Q: The target is immunity protein 27 of a bacterial polymorphic toxin system, with this sequence: MNSNMIDHSEVEIAGRWIEADGKIRPDEACHRIEQLTEKHLTQIVNSPIGGDWEILYRDPSDGRYWEKTYPQGEMQGGGPPCLRAIDIAEARSKYDVAGS

The starting binder is a nanobody: EVQLQASGGGLVQAGGSLRLSCAASGSTISKYGMAWYRQSPGKERELVAKSAGRFIDYADSVKGRFTISNDAAKNTVDLQMNSLKPEDTAVYYCNAWRPGRPSDLNSDNNVWGQGTQVTVSS

Predicted structure:
């Protein structure tokens, strides 16, 4: 499976931090999120409120919108990232994306 | 890489106010989580306030009295300290980190400014 692609049935990729050898490390989903946002998804805009902590992307292969957030942002280090598919109504509301 | 410089400390009477400011250079604060920590003699450094995107959090002992805020135009993170008490006496440190990277207070992911002394007299 190409880790730089998202299956049409996927709606969320949630990273986790795991303990290994006495250290906290990102899991495979964290790495996949970083690869997708760097190499596949098109960055559209940052949230007016969340800035660089909430970023809207579009998947050029199927047109779906995805947001990268940090749901456990209260953790030291900001917690692991999450990439979640959102519909156009949420994208317009949260990210101030023009609807035309 | 980002560098931090804290300022605004001093001596103040109980009930008074101070505003601490942490100036960032070398990068923009919007890329970072920002926090204020404090340390009293003989104690471990403790979180006072943190701003990480939408997440703003305060230590229970300062809720309602302290406010953290970011100023993108000045590239600073500030701590407004009202209703100060003698137990707020400490060296205050500002701290920045990139999100999504596991860390603890001593890890390479954390950038620390020099401390600024706050002394609250009774």
């Amino acid at each position: 499976m190409n880790s730089n692609m998202i299956d049409h049935s996927e709606v969320e990729i949630a990273g986790r931090w795991i303990e290994a050898d006495g250290k906290i490390r990102p899991d495979e989903a964290c790495h996949r999120i970083e690869q997708l946002t760097e190499k596949h998804l098109t960055q559209i805009v940052n949230s007016p409120i969340g800035g660089d902590w909430e970023i809207l992307y579009r998947d050029p292969s199927d047109g779906r919108y995805w947001e990268k957030t940090y749901p456990q942002g209260e953790m030291q280090g900001g917690g692991p990232p999450c990439l979640r598919a959102i519909d156009i109504a949420e994208a317009r509301s949260k990210y101030d994306v023009a609807g035309s | 890489e980002v560098q931090l410089q804290a300022s605004g400390g001093g001596l103040v009477q109980a009930g008074g106010s101070l505003r601490l400011s942490c100036a960032a250079s070398g990068s923009t604060i919007s890329k970072y989580g920002m926090a204020w920590y404090r340390q009293s003699p003989g104690k471990e450094r403790e979180l006072v306030a943190k701003s990480a995107g939408r997440f703003i959090d305060y230590a229970d002992s300062v809720k309602g009295r302290f406010t953290i805020s970011n100023d993108a135009a000045k590239n600073t993170v500030d701590l407004q300290m009202n209703s100060l008490k003698p137990e707020d006496t400490a060296v205050y440190y500002c701290n920045a980190w990139r999100p999504g990277r596991p860390s603890d207070l001593n890890s390479d992911n954390n950038v620390w400014g020099q401390g600024t002394q706050v002394t609250v007299s009774s």

What is the site like?

A: It is mostly loops, including target D52 to E54 and Y70 to G78, with W17 and I24 to P26 on strands. Numbering runs sequentially along each chain, without an antibody scheme. All structures and binding effects here are model predictions, not experimental findings.

Q: The starting design is the first reference for comparison. Estimate whether the binder replacements R54L+P99I+D104L improve, impair or maintain binding.

A: They likely impair it. In the reference, CDR2's R54 forms a salt bridge with target E54, while CDR3's P99 rests against target W53 and Y70, and D104 grazes target Q76. Leucine cannot keep that bridge, but the variant has no reliable placement, so the cause is uncertain.

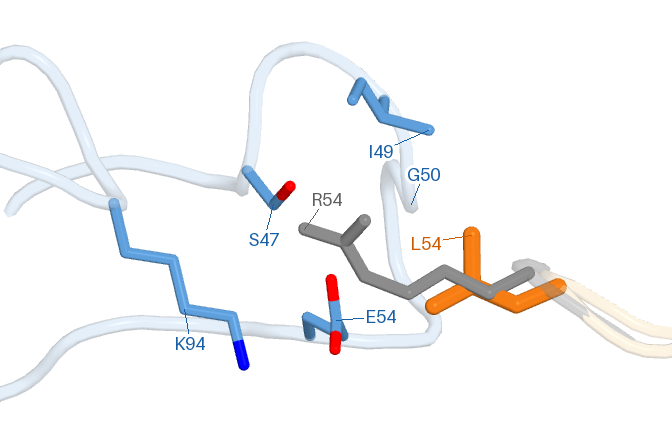
R54L near target S47, I49, E54 and K94, with the old side chain gray, the new one orange and target residues blue. In every panel, a dashed line is a polar contact in that particular model; the description keeps to bonds found in a majority of the models.

Q: Is binding gained or reduced with P102I?

A: Neither; predicted binding is about the same. This CDR3 proline lies against target W17, I24, R25 and P26. Isoleucine keeps W17 and P26, while binder L105 picks up target W17 and I24, perhaps compensating.

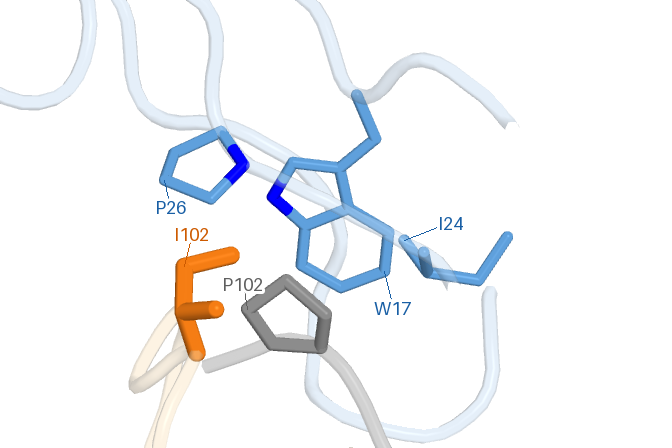
P102I near target W17, I24 and P26, with the old binder overlaid on the new pose.

Q: Describe the change in predicted affinity from R101F.

A: It holds steady. Both side chains only brush target W17 and G77, so the aromatic ring finds no substantial new contact.

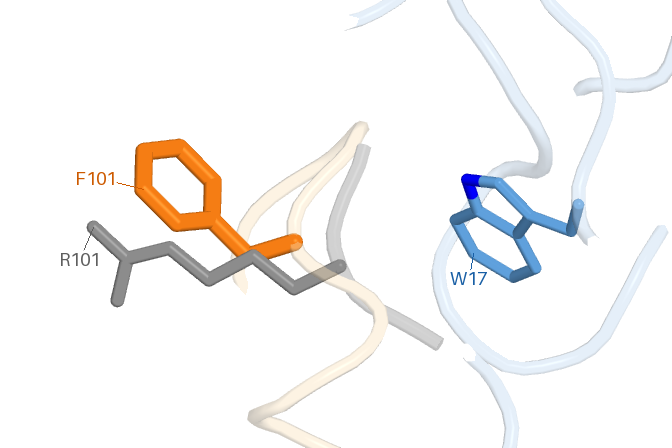
R101F beside target W17.

Q: Does R54H+F55N+G100L leave binding unchanged?

A: Yes, roughly, in the prediction. Histidine replaces the salt bridge to target E54 with a hydrogen bond. N55 trades packing against target G73 for hydrogen bonds to the Y70 and P71 backbone, and L100 keeps the backbone bond to target G77. The binder shifts, and R101 gains salt bridges to target E34 and E38 while P102 loses target W17, I24 and R25. Gains and losses may cancel.

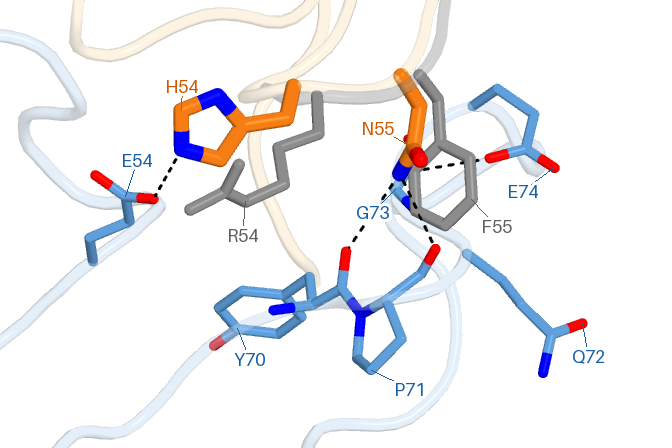
R54H+F55N near target E54 and Y70 to E74, with the old binder overlaid on the new pose.

Q: Does K31Q+R54Q+S103D tend to improve or spoil binding?

A: It seems to do neither in the model. Q31, like lysine, just grazes target D52, and D103 loses faint contact with target Q76 and G77. Q54 stays against target I49 and hydrogen-bonds to target E54, suggesting that a neutral polar group can serve here.

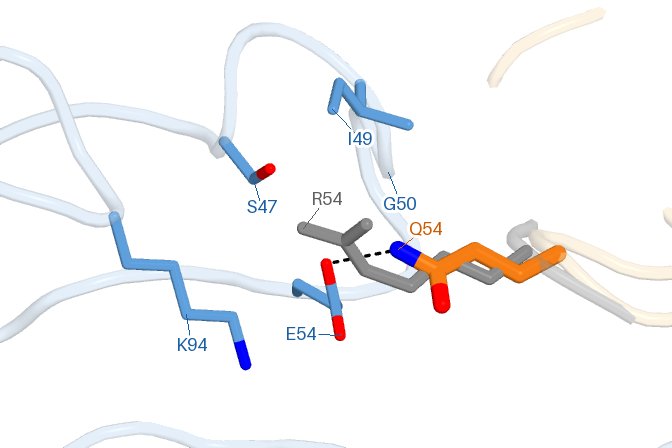
R54Q near target S47, I49, E54 and K94.

Q: Would you expect G53R+P99D+L105Y to improve, impair or maintain binding?

A: It is expected to impair it. Binder G53 and L105 make only marginal contacts, whereas P99 meets target W53 and Y70. A charged aspartate may suit those rings poorly, but the new complex is uncertain and no replacement is isolated.

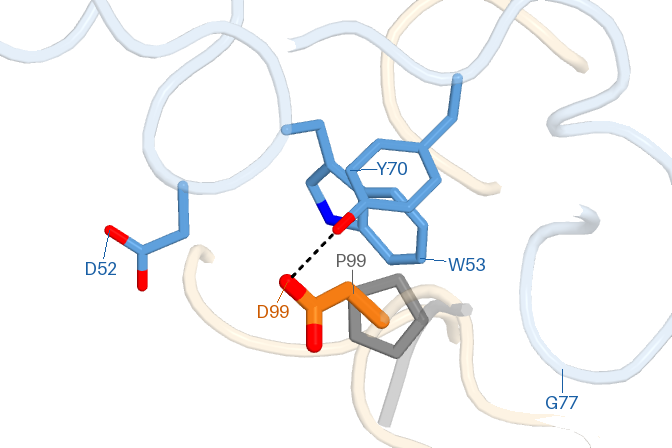
P99D near target D52, W53, Y70 and G77.

Q: Is binding gained or reduced with R101P?

A: Gained, by prediction, and this becomes the reference. Where arginine only skims the surface, P101 settles against target W17, I24, R25 and P26. Neighbouring P102 gives up target R25 and P26 and reaches Q76. A compact, rigid ring plausibly suits this largely nonpolar strand patch in the present loop arrangement.

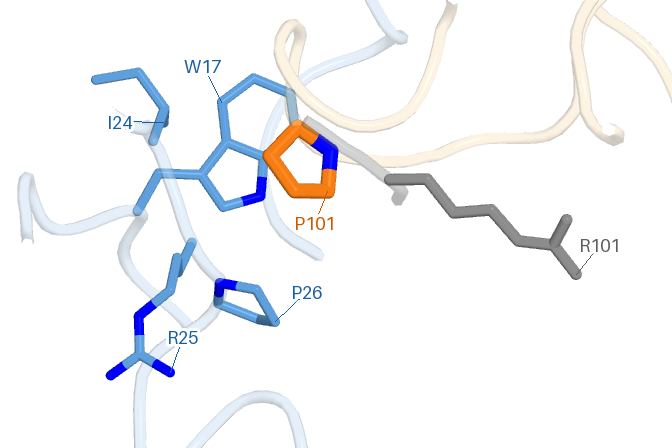
R101P near target W17, I24, R25 and P26.

Q: How does predicted affinity change with A52L?

A: It falls. The CDR2 alanine sits against target W53. The leucine variant cannot be placed with confidence, so contacts do not explain the loss in this background.

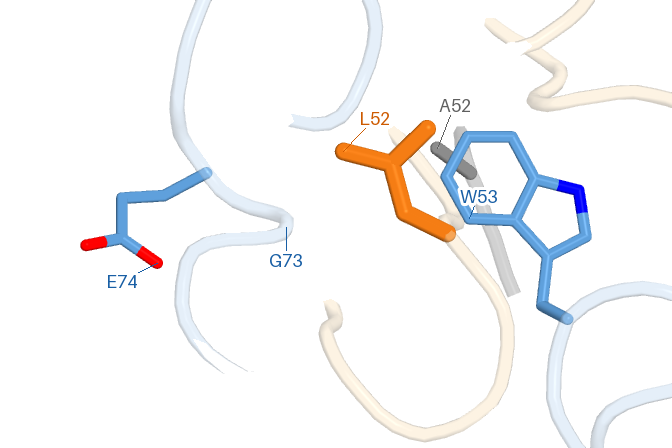
A52L near target W53, G73 and E74.

Q: Does S30T+W97L+P99F leave binding unchanged?

A: No, predicted binding drops sharply. In the reference, CDR1's S30 hydrogen-bonds to target D52, W97 lies against target G77, and P99 occupies the spot by target W53 and Y70. No dependable pose emerges. Shrinking one CDR3 side chain while enlarging another may spoil the fit, though S30T could contribute.

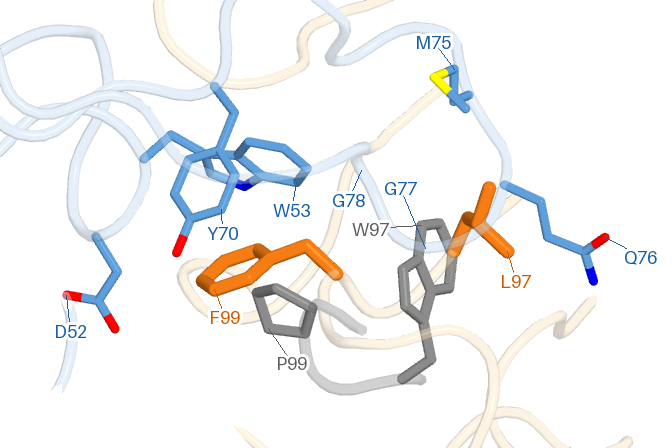
W97L+P99F near target D52, W53, Y70 and M75 to G78.

Q: Does F55N alone tend to improve or spoil binding?

A: Apparently neither, as computed. Phenylalanine contacts target G73 and E74. Asparagine keeps G73, and binder K50 now leans on E74, possibly covering the loss. The reference still carries only R101P.

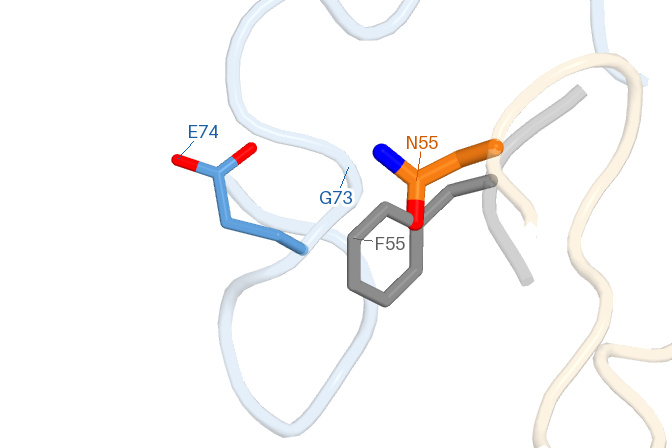
F55N beside target G73 and E74.

Q: Estimate whether A52L+F55R+D57Y improves, impairs or maintains binding.

A: It is predicted to improve it, and becomes the reference. L52 keeps target W53 and adds G73 and G78. Where D57 has no lasting contact, Y57 lies against target G73 and E74 and hydrogen-bonds to the E74 backbone. R55 leaves those residues and lightly touches target Y70 and P71. Meanwhile, G100 loses its bond to target G77, and P101 loses target W17 and I24.

Removing a negative charge near target E74 and covering the glycines may help. Since A52L alone does worse, leucine's value seems to depend on its neighbours.

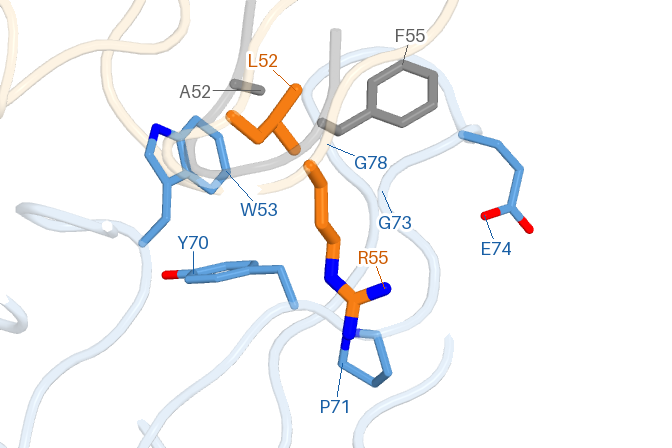
A52L+F55R near target W53, Y70, P71, G73, E74 and G78.

Q: Is binding gained or reduced with S30V+Y57R+P102D?

A: Greatly reduced, in the model. V30 loses the backbone bond to target D52, D102 loses target W17, and R57 exchanges tyrosine's contacts for a salt bridge to target E74. The binder shifts, and R55 also pairs with E74, but K50 loses its bonds to the target G73 and M75 backbone. New charge pairs apparently cannot make up for the lost fit.

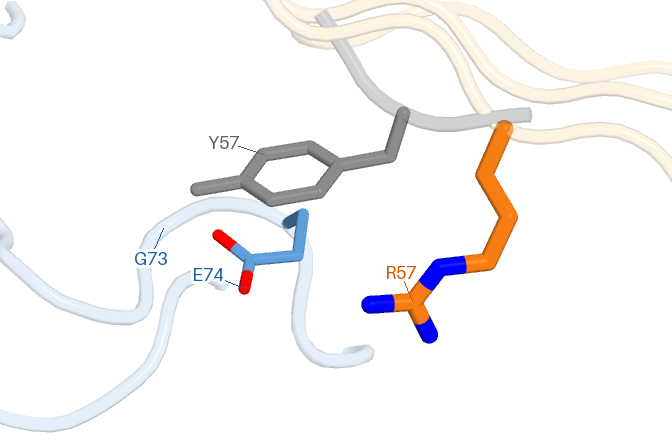
Y57R beside target G73 and E74.

Q: Describe the change in predicted affinity from P101R.

A: It rises, making this the reference. The restored arginine gives up target P26 and only brushes W17 and G77. However, P102 regains target R25 and P26, and R55 bonds to the target P71 backbone. With CDR2 remodelled, P102 seems to cover the strands better without a proline before it, so the preference at binder position 101 depends on context.

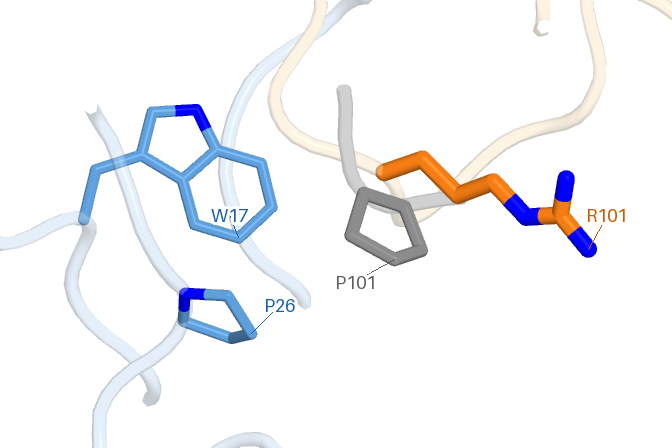
P101R near target W17 and P26.

Q: Does G33A+L52S+Y57K leave binding unchanged?

A: No, computed binding falls steeply, and no trustworthy pose remains. In the reference, L52 contacts target W53, G73 and G78, Y57 covers target G73 and E74, and CDR1's G33 grazes target W53. Lost nonpolar packing or crowding from alanine could be responsible; this trial cannot separate them.

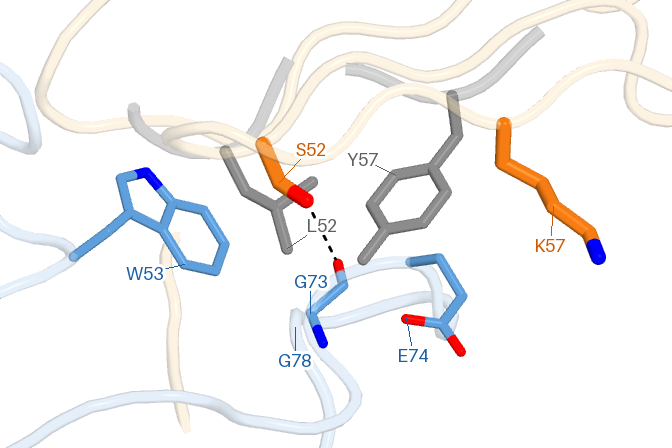
L52S+Y57K near target W53, G73, E74 and G78.

Q: Does G33F tend to improve or spoil binding?

A: It is predicted to spoil it badly. Glycine sits just within reach of target W53, and there may be no room for a ring. That remains an inference, because the variant's placement is unresolved.

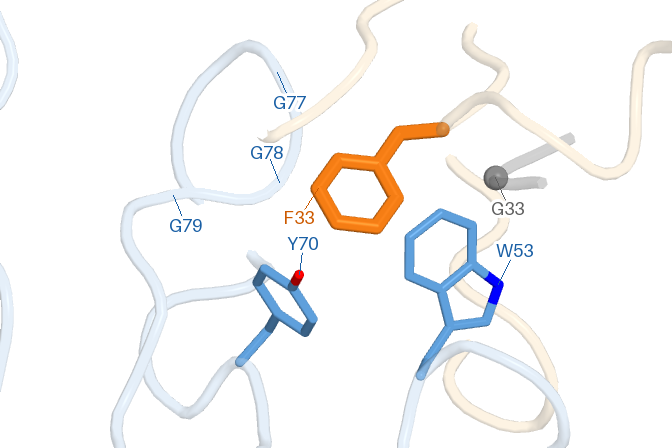
G33F near target W53, Y70 and G77 to G79.

Q: Is L105I likely to improve, impair or maintain binding?

A: It is expected to maintain it. Neither side chain at this CDR3 position keeps a steady hold on the target, and the reference stays.

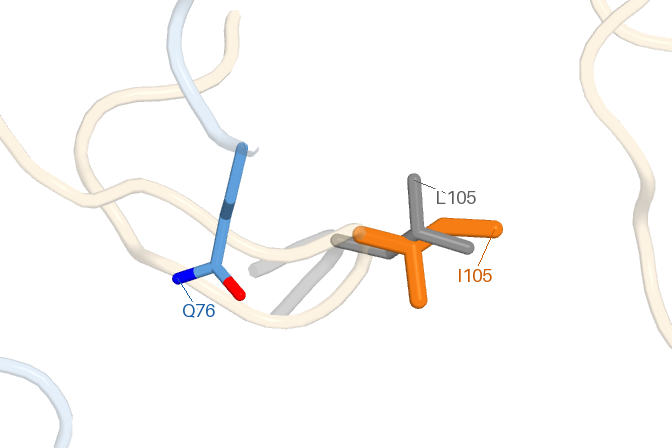
L105I with target Q76.

Q: Which design is best overall?

A: The one carrying A52L+F55R+D57Y, with the original R101 restored. It has a confidently modelled interface and is predicted to bind far better than the start: EVQLQASGGGLVQAGGSLRLSCAASGSTISKYGMAWYRQSPGKERELVAKSLGRRIYYADSVKGRFTISNDAAKNTVDLQMNSLKPEDTAVYYCNAWRPGRPSDLNSDNNVWGQGTQVTVSS

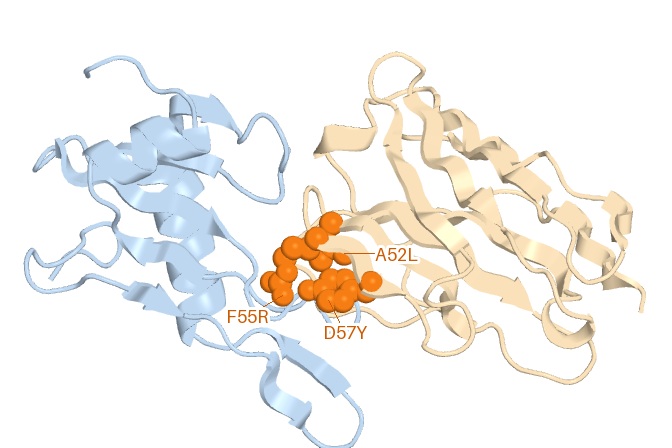
The final complex, with the target pale blue, the binder pale orange and side chains that differ from the start as orange spheres.

Q: What does this target want from a binder?

A: The predictions favor close packing around target W53 and the glycine-rich Y70 to G78 loop. CDR2 supplies aliphatic L52 and aromatic Y57, favored in combination with R55, while the long donors K50 and R55 bond to that loop's backbone. Binder R54 pairs with target E54, though neutral hydrogen-bonding replacements appear tolerated.

In CDR3, the predictions favor keeping aromatic W97 against target W53 and G77, compact P99 against target W53 and Y70, and a nonpolar residue such as P102 on the strand patch. In CDR1, the S30 and Y32 backbones hold target D52 and W53.

They argue against bulk at binder position 33, L52 without its CDR2 partners, and trading packing and backbone bonds for salt bridges. Every trial replacing P99 also fares worse, although each includes other replacements.